Interviewer: Our target is a phage protein with this sequence: MTQAERIREYYREHPAASYDEVAEVVGTTNSNVRANLAKDIKAGRCVRLEDKSYDYSPYYNHTQALTELVDWKNDNRREWVDMLTRAAEKETDSNVMRLLIKEANKLMKEVTK

The starting binder is this nanobody: EVQLVESGGGVVQPGGSLRLSCAASGFTGPPPSTYWYRQAAGIERELIARIPLDGFTLYVDSVKGRFTISRDNSENTMYLQMNSLRAEDTGLYYCAALGFPLGGLRYILYWGQGTLVTVSS

Where do they meet?

Designer: Across helices, strands and loops of the target. Numbering is sequential along each chain. The binder's CDR1 loop hydrogen-bonds to target Asp55, CDR2 forms salt bridges with target Asp55 and Arg12, and CDR3 covers target Val47, Leu49 and Pro58. The framework reaches target Glu50. All structures here are computed, so every binding effect is a prediction rather than a measurement.

Interviewer: The first round changes Leu105 to Gly and Leu109 to Gln in CDR3. What happens?

Designer: The pair is predicted to boost binding and becomes the current lead, the design on which the next round builds. Position 105 has no stable contact either way. Leu109 rests against target Leu49, whereas Gln only grazes that residue and Glu50. These contacts don't explain the gain.

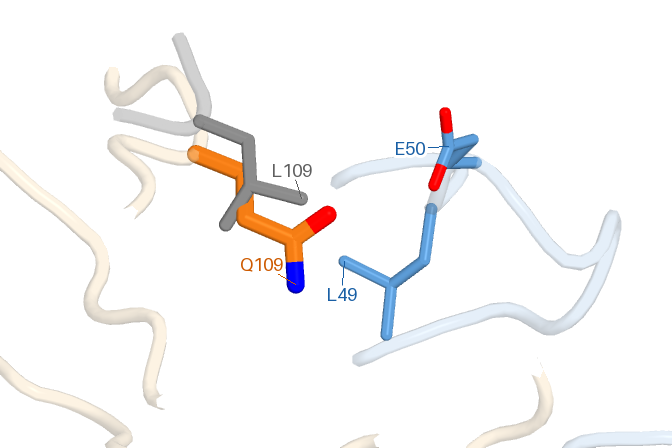
Leu109 to Gln beside target Leu49 and Glu50, with the old side chain gray, the new one orange and target residues blue. The close-ups each come from a single predicted structure, whose polar contacts are dashed; the description keeps to bonds found in a majority of the models.

Interviewer: What about Pro32 to Tyr in CDR1?

Designer: Predicted binding diminishes, so Pro stays. Pro sits against target Ser57, while Tyr reaches Ala65 instead, and binder Tyr107 picks up target Val47. The compact proline may fit this spot better.

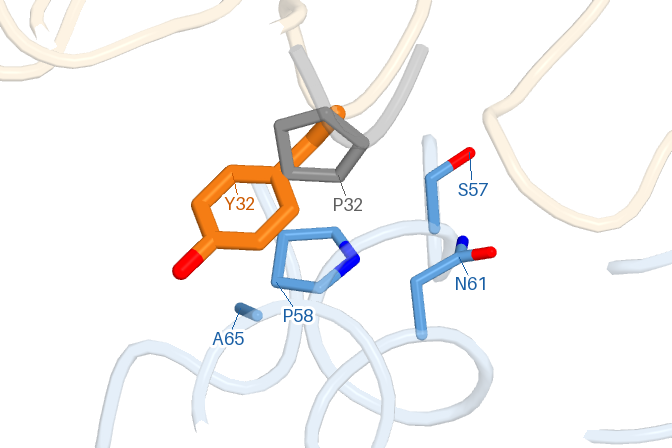
Pro32 to Tyr near target Ser57, Pro58, Asn61 and Ala65.

Interviewer: And Pro52 to Glu in CDR2?

Designer: It is predicted to boost binding and is carried forward. Pro only brushes target Ser57 and Asn61. Glu packs against the first, hydrogen-bonds to the second and forms a salt bridge with target Arg12, which plausibly outweighs the like charge of nearby target Asp55. The pose also shifts, and binder Arg45 loses its bridge to target Glu50.

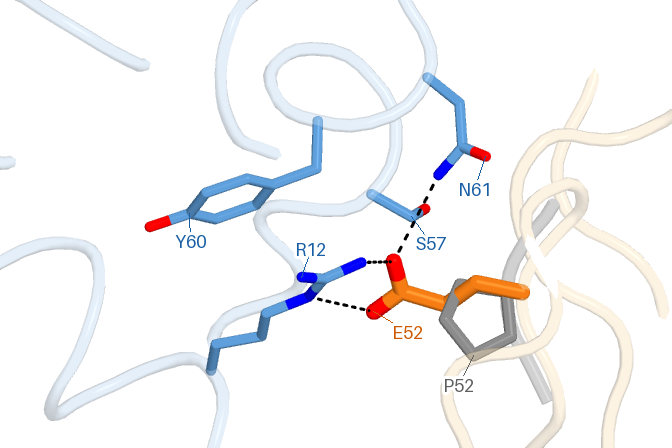
Pro52 to Glu near target Arg12, Ser57 and Asn61, with the old binder laid onto the new pose.

Interviewer: How does Arg50 to Ser fare in the same loop?

Designer: Modelled binding diminishes sharply, and Arg remains. It forms a salt bridge with target Asp55 and a hydrogen bond to the backbone of target Arg12. Short, neutral Ser probably can't span that gap, though the variant has no reliable pose to inspect.

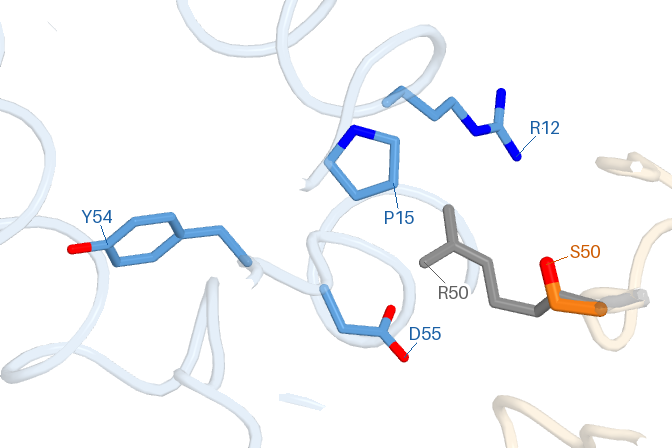
Arg50 to Ser near target Arg12 and Asp55, overlaid on the earlier pose.

Interviewer: Suppose Arg50 to Asp comes with Phe56 to Thr in CDR2 and Phe100 to Trp in CDR3?

Designer: That is predicted to diminish binding greatly, and none is kept. In the current lead, Phe56 lies against target Arg12 and Glu13, and Phe100 against target Leu66 and Val70. The variant can't be placed with confidence. Asp50 might repel target Asp55, but the three effects can't be separated.

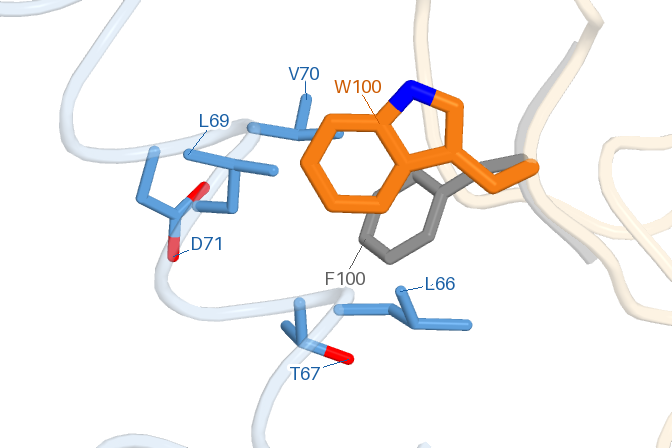
Phe100 to Trp near target Leu66 and Val70, overlaid on the earlier pose.

Interviewer: What follows from Gly29 to Leu in CDR1, Leu58 to Tyr in CDR2 and Gln109 to Val?

Designer: Together they boost predicted binding, and all join the current lead. Leu29 adds hydrophobic contact with target Leu69, where Gly had no stable partner. Tyr58 keeps target Pro15 but gives up Glu13, and Val109 touches target Leu49 more lightly than Gln. Binder Pro30 and Tyr35 gain packing, and Arg45 regains its salt bridge. No replacement earns the credit alone.

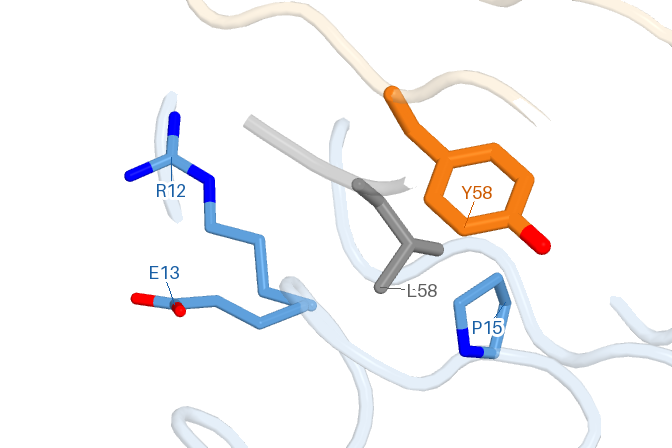
Leu58 to Tyr beside target Arg12, Glu13 and Pro15.

Interviewer: How about Asp54 to Glu, Phe56 to Tyr and Tyr58 to Phe, all in CDR2?

Designer: Binding is expected to diminish, so they are dropped. Glu54 preserves Asp's contacts with target Arg12 and Asn61, and Phe58 still meets target Pro15. Tyr56 holds target Arg12 but loses Glu13, which may contribute.

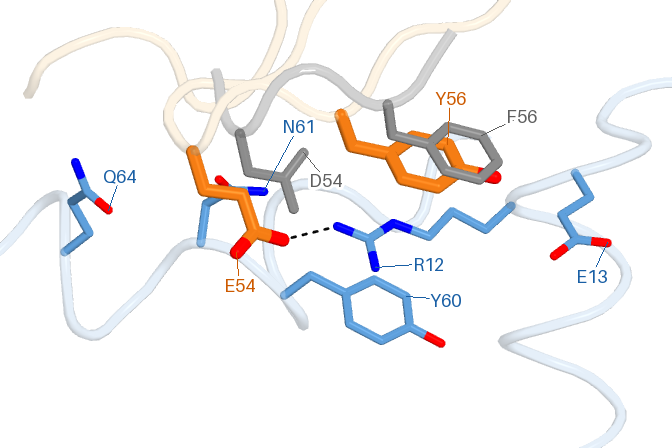
Asp54 to Glu and Phe56 to Tyr near target Arg12, Glu13 and Asn61.

Interviewer: And Tyr58 to Asn with Val109 to Gln?

Designer: They diminish predicted binding, leaving the current lead in place. Asn58 keeps target Pro15 and hydrogen-bonds to the backbone of target Arg12, while Gln109 packs more fully against target Leu49. However, binder Pro30 loses target Glu68. The added contacts may not repay that loss and the missing aromatic ring.

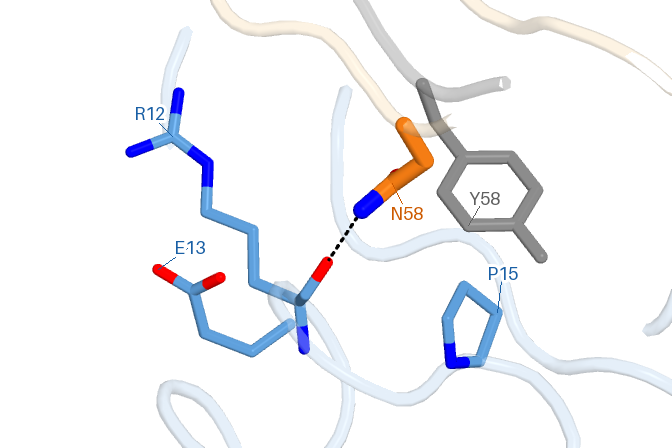
Tyr58 to Asn beside target Arg12, Glu13 and Pro15.

Interviewer: What do Leu29 to Ile and, in CDR3, Leu102 to Thr do?

Designer: Predicted binding is about the same, and neither is adopted. Ile29 keeps target Leu69 and adds Ala65, suggesting that either hydrophobic shape serves. Position 102 makes no lasting contact before or after.

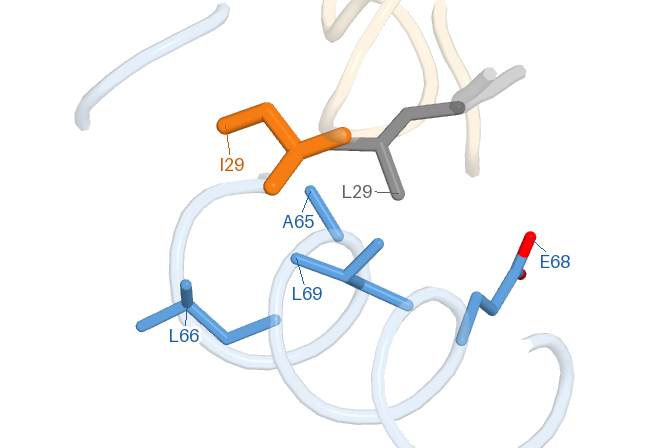
Leu29 to Ile near target Ala65 and Leu69.

Interviewer: What about Phe56 to Glu?

Designer: It is predicted to diminish binding, so Phe stays. Glu touches target Arg12 without forming a salt bridge and loses target Glu13, which may repel it. Despite gains elsewhere, binder Arg50 also loses its bridge to target Asp55.

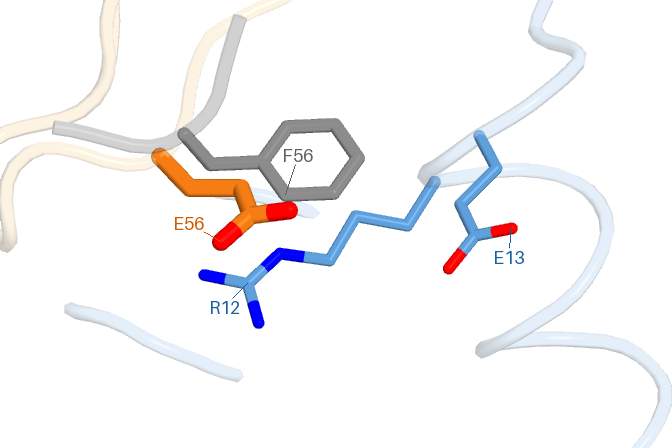
Phe56 to Glu beside target Arg12 and Glu13.

Interviewer: And Phe100 to Trp by itself?

Designer: Computed binding holds roughly level, and Phe is retained. In this design neither ring contacts the target consistently, which may be why the extra bulk matters little.

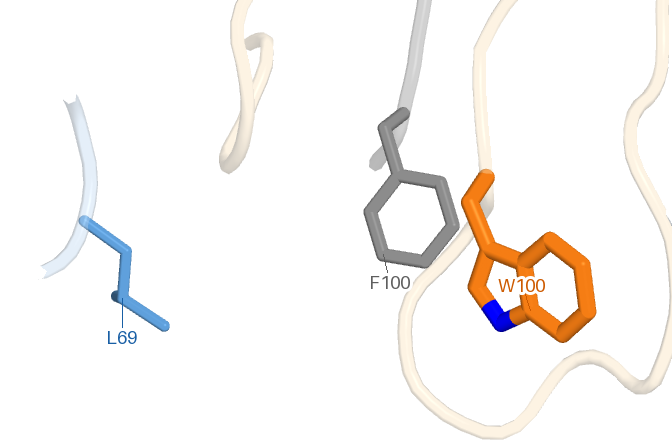
Phe100 to Trp near target Leu69.

Interviewer: This round pairs Leu53 to Tyr with Phe56 to Arg in CDR2. The result?

Designer: Modelled binding diminishes, and both are set aside. Tyr53 keeps Leu's contacts with target Asn61 and Gln64 and adds a hydrogen bond to Glu68. Arg56 forms a salt bridge with target Glu13 but sits close to the positive target Arg12. Those opposite charges are neighbours, so either charge at binder position 56 may meet repulsion.

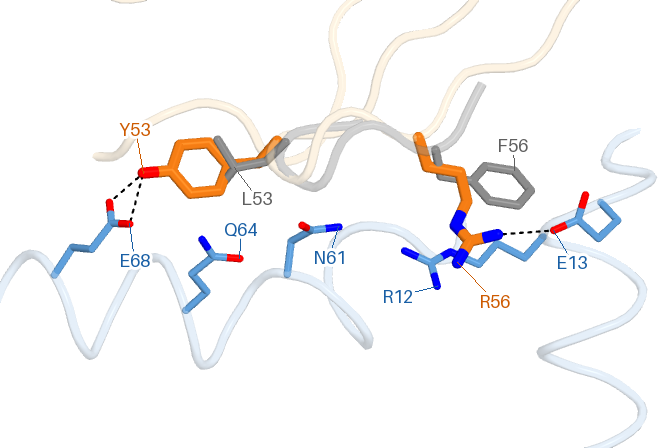
Leu53 to Tyr and Phe56 to Arg near target Arg12, Glu13, Asn61 and Glu68.

Interviewer: How does Leu98 to Thr fare in CDR3?

Designer: It is predicted to diminish binding steeply, so Leu remains. Leu covers target Val47 and Pro58, whereas Thr leaves them and hydrogen-bonds to target Asp55. That polar bond seems a poor trade for burying a hydrophobic patch.

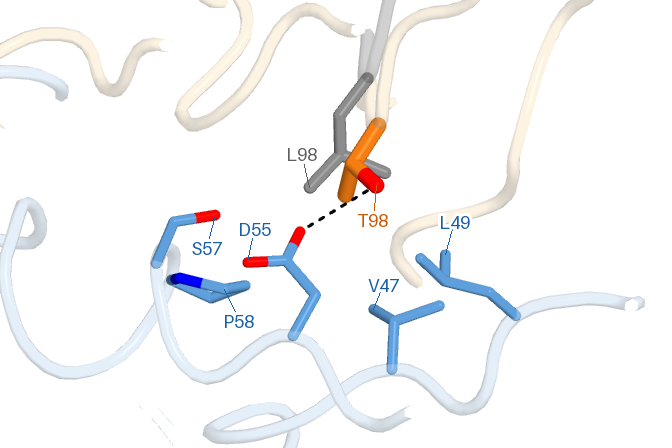
Leu98 to Thr near target Val47, Asp55 and Pro58.

Interviewer: What of Ser33 to Tyr in CDR1?

Designer: Expected binding diminishes greatly, and Ser stays. Its small side chain sits where the residue hydrogen-bonds to target Asp55 and Ser57. Tyr may be too bulky, although no trustworthy pose is available to show a clash.

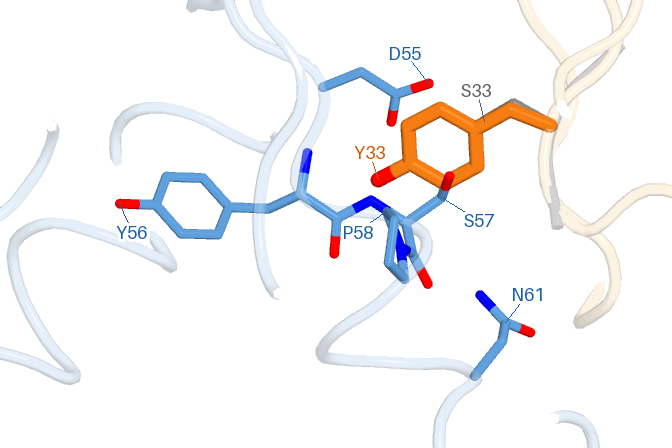
Ser33 to Tyr near target Asp55 and Ser57, overlaid on the earlier pose.

Interviewer: And Pro30 to Thr in CDR1 with Leu102 to Val?

Designer: Predicted binding is essentially unchanged, so the current lead stands. Thr swaps Pro's packing against target Glu68 for hydrogen bonds, apparently an even exchange, and position 102 still lacks a stable partner. Binder Leu29 and Tyr37 gain contacts without evident benefit.

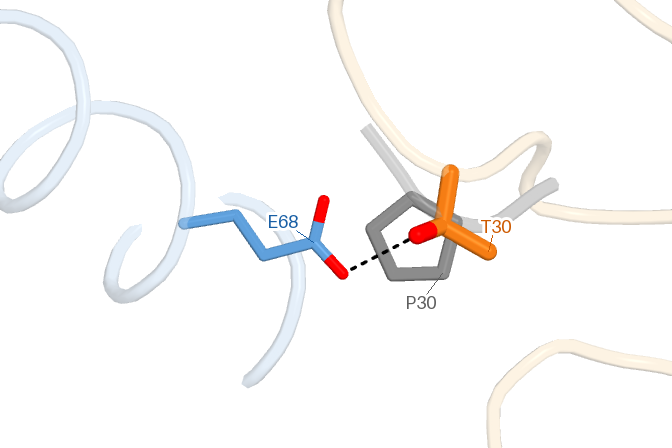
Pro30 to Thr beside target Glu68.

Interviewer: What does Phe100 to Tyr do?

Designer: It makes little difference to modelled binding and isn't kept. Tyr reaches target Leu66 where Phe has no regular contact, but that seems to add little.

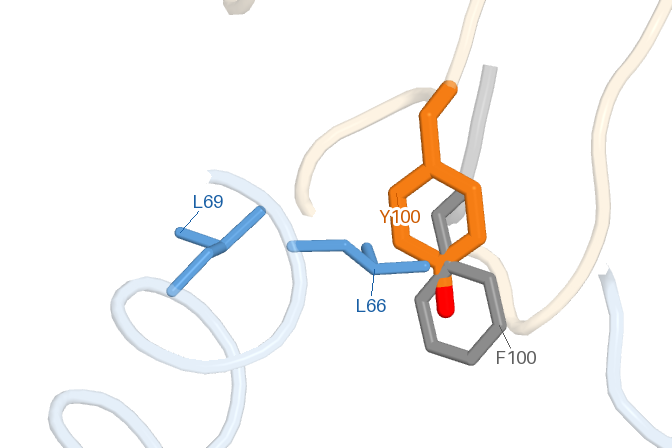
Phe100 to Tyr near target Leu66 and Leu69.

Interviewer: How about Tyr58 to Arg?

Designer: Binding is predicted to diminish, so Tyr remains. Arg leaves target Pro15 to lie against Glu13 and hydrogen-bond to its backbone, while binder Pro30 and Tyr35 lose packing. An aromatic face probably suits the target's proline better.

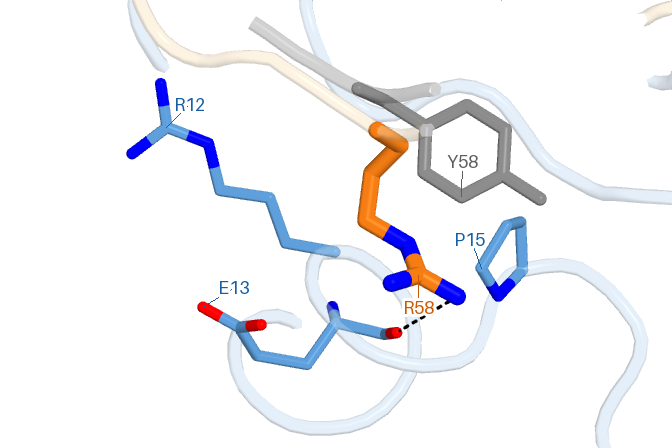
Tyr58 to Arg beside target Arg12, Glu13 and Pro15.

Interviewer: What happens with Pro30 to Lys, Ser33 to Tyr and, in CDR3, Tyr107 to Val?

Designer: They sharply diminish predicted binding and are discarded. The original residues meet target Glu68, Asp55, Ser57 and Pro58, but the variant has no dependable pose. Tyr33 causes a large drop alone, so this says little about the other replacements.

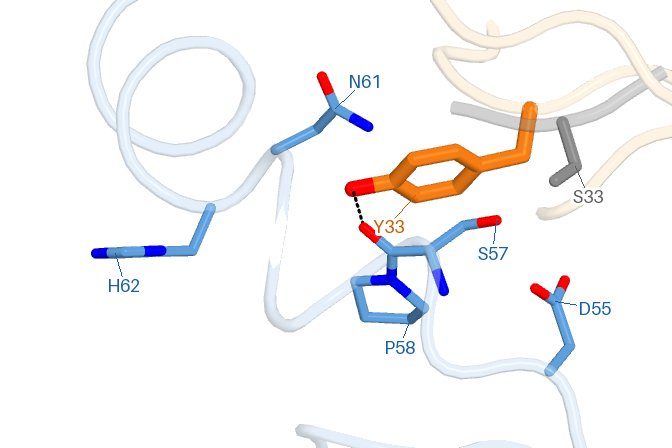
Ser33 to Tyr near target Asp55, Ser57, Pro58 and Asn61.

Interviewer: And Pro32 to Ser with Glu52 to Gln?

Designer: The pair is predicted to diminish binding greatly, and neither is kept. Ser32 stays against target Ser57 and adds a hydrogen bond. Gln52 turns the salt bridge with target Arg12 into a hydrogen bond and loses target Asn61, while binder Phe56 loses target Glu13. The missing charge is a plausible cause, though removing proline may also loosen CDR1.

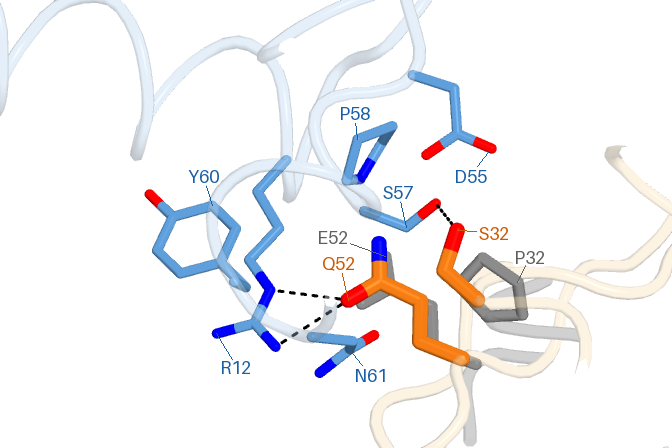
Glu52 to Gln and Pro32 to Ser near target Arg12, Ser57 and Asn61.

Interviewer: Which design ranks best overall?

Designer: The current lead, which differs from the start by Gly29 to Leu, Pro52 to Glu, Leu58 to Tyr, Leu105 to Gly and Leu109 to Val. Its predicted binding is far better, and its interface is modelled with confidence. Its sequence is: EVQLVESGGGVVQPGGSLRLSCAASGFTLPPPSTYWYRQAAGIERELIARIELDGFTYYVDSVKGRFTISRDNSENTMYLQMNSLRAEDTGLYYCAALGFPLGGGRYIVYWGQGTLVTVSS

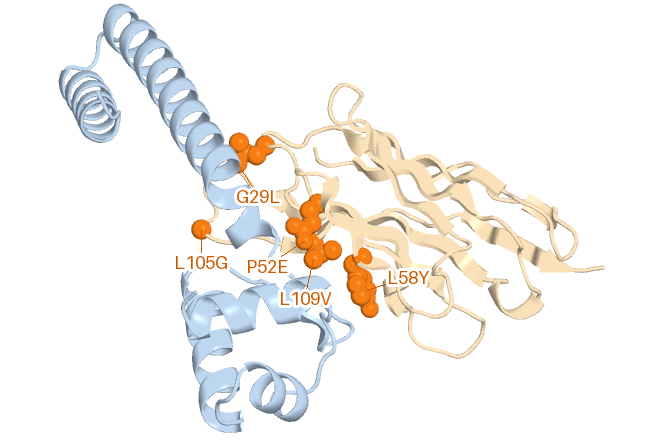
The whole final complex, with the target pale blue, the binder pale orange and side chains that differ from the start as orange spheres.

Interviewer: What does this target want from a binder?

Designer: The predictions favor a polar centre with matched charges. Target Asp55 takes a long, positive Arg50 and a small, hydrogen-bonding Ser33 from the binder, while target Arg12 and Asn61 take acidic Glu52 and Asp54.

Around that centre they favor neutral packing: Leu98 on target Val47 and Pro58, Pro32 on target Ser57, Phe56 across target Arg12 and Glu13, Tyr58 on target Pro15, and Leu or Ile at 29 on target Leu69. Binder positions 100 and 102 appear more tolerant.

In the binder, they argue against bulk at 32 or 33, charge at 56, losing the charge at 50 or probably 52, and trading the packing at 58 or 98 for a hydrogen bond.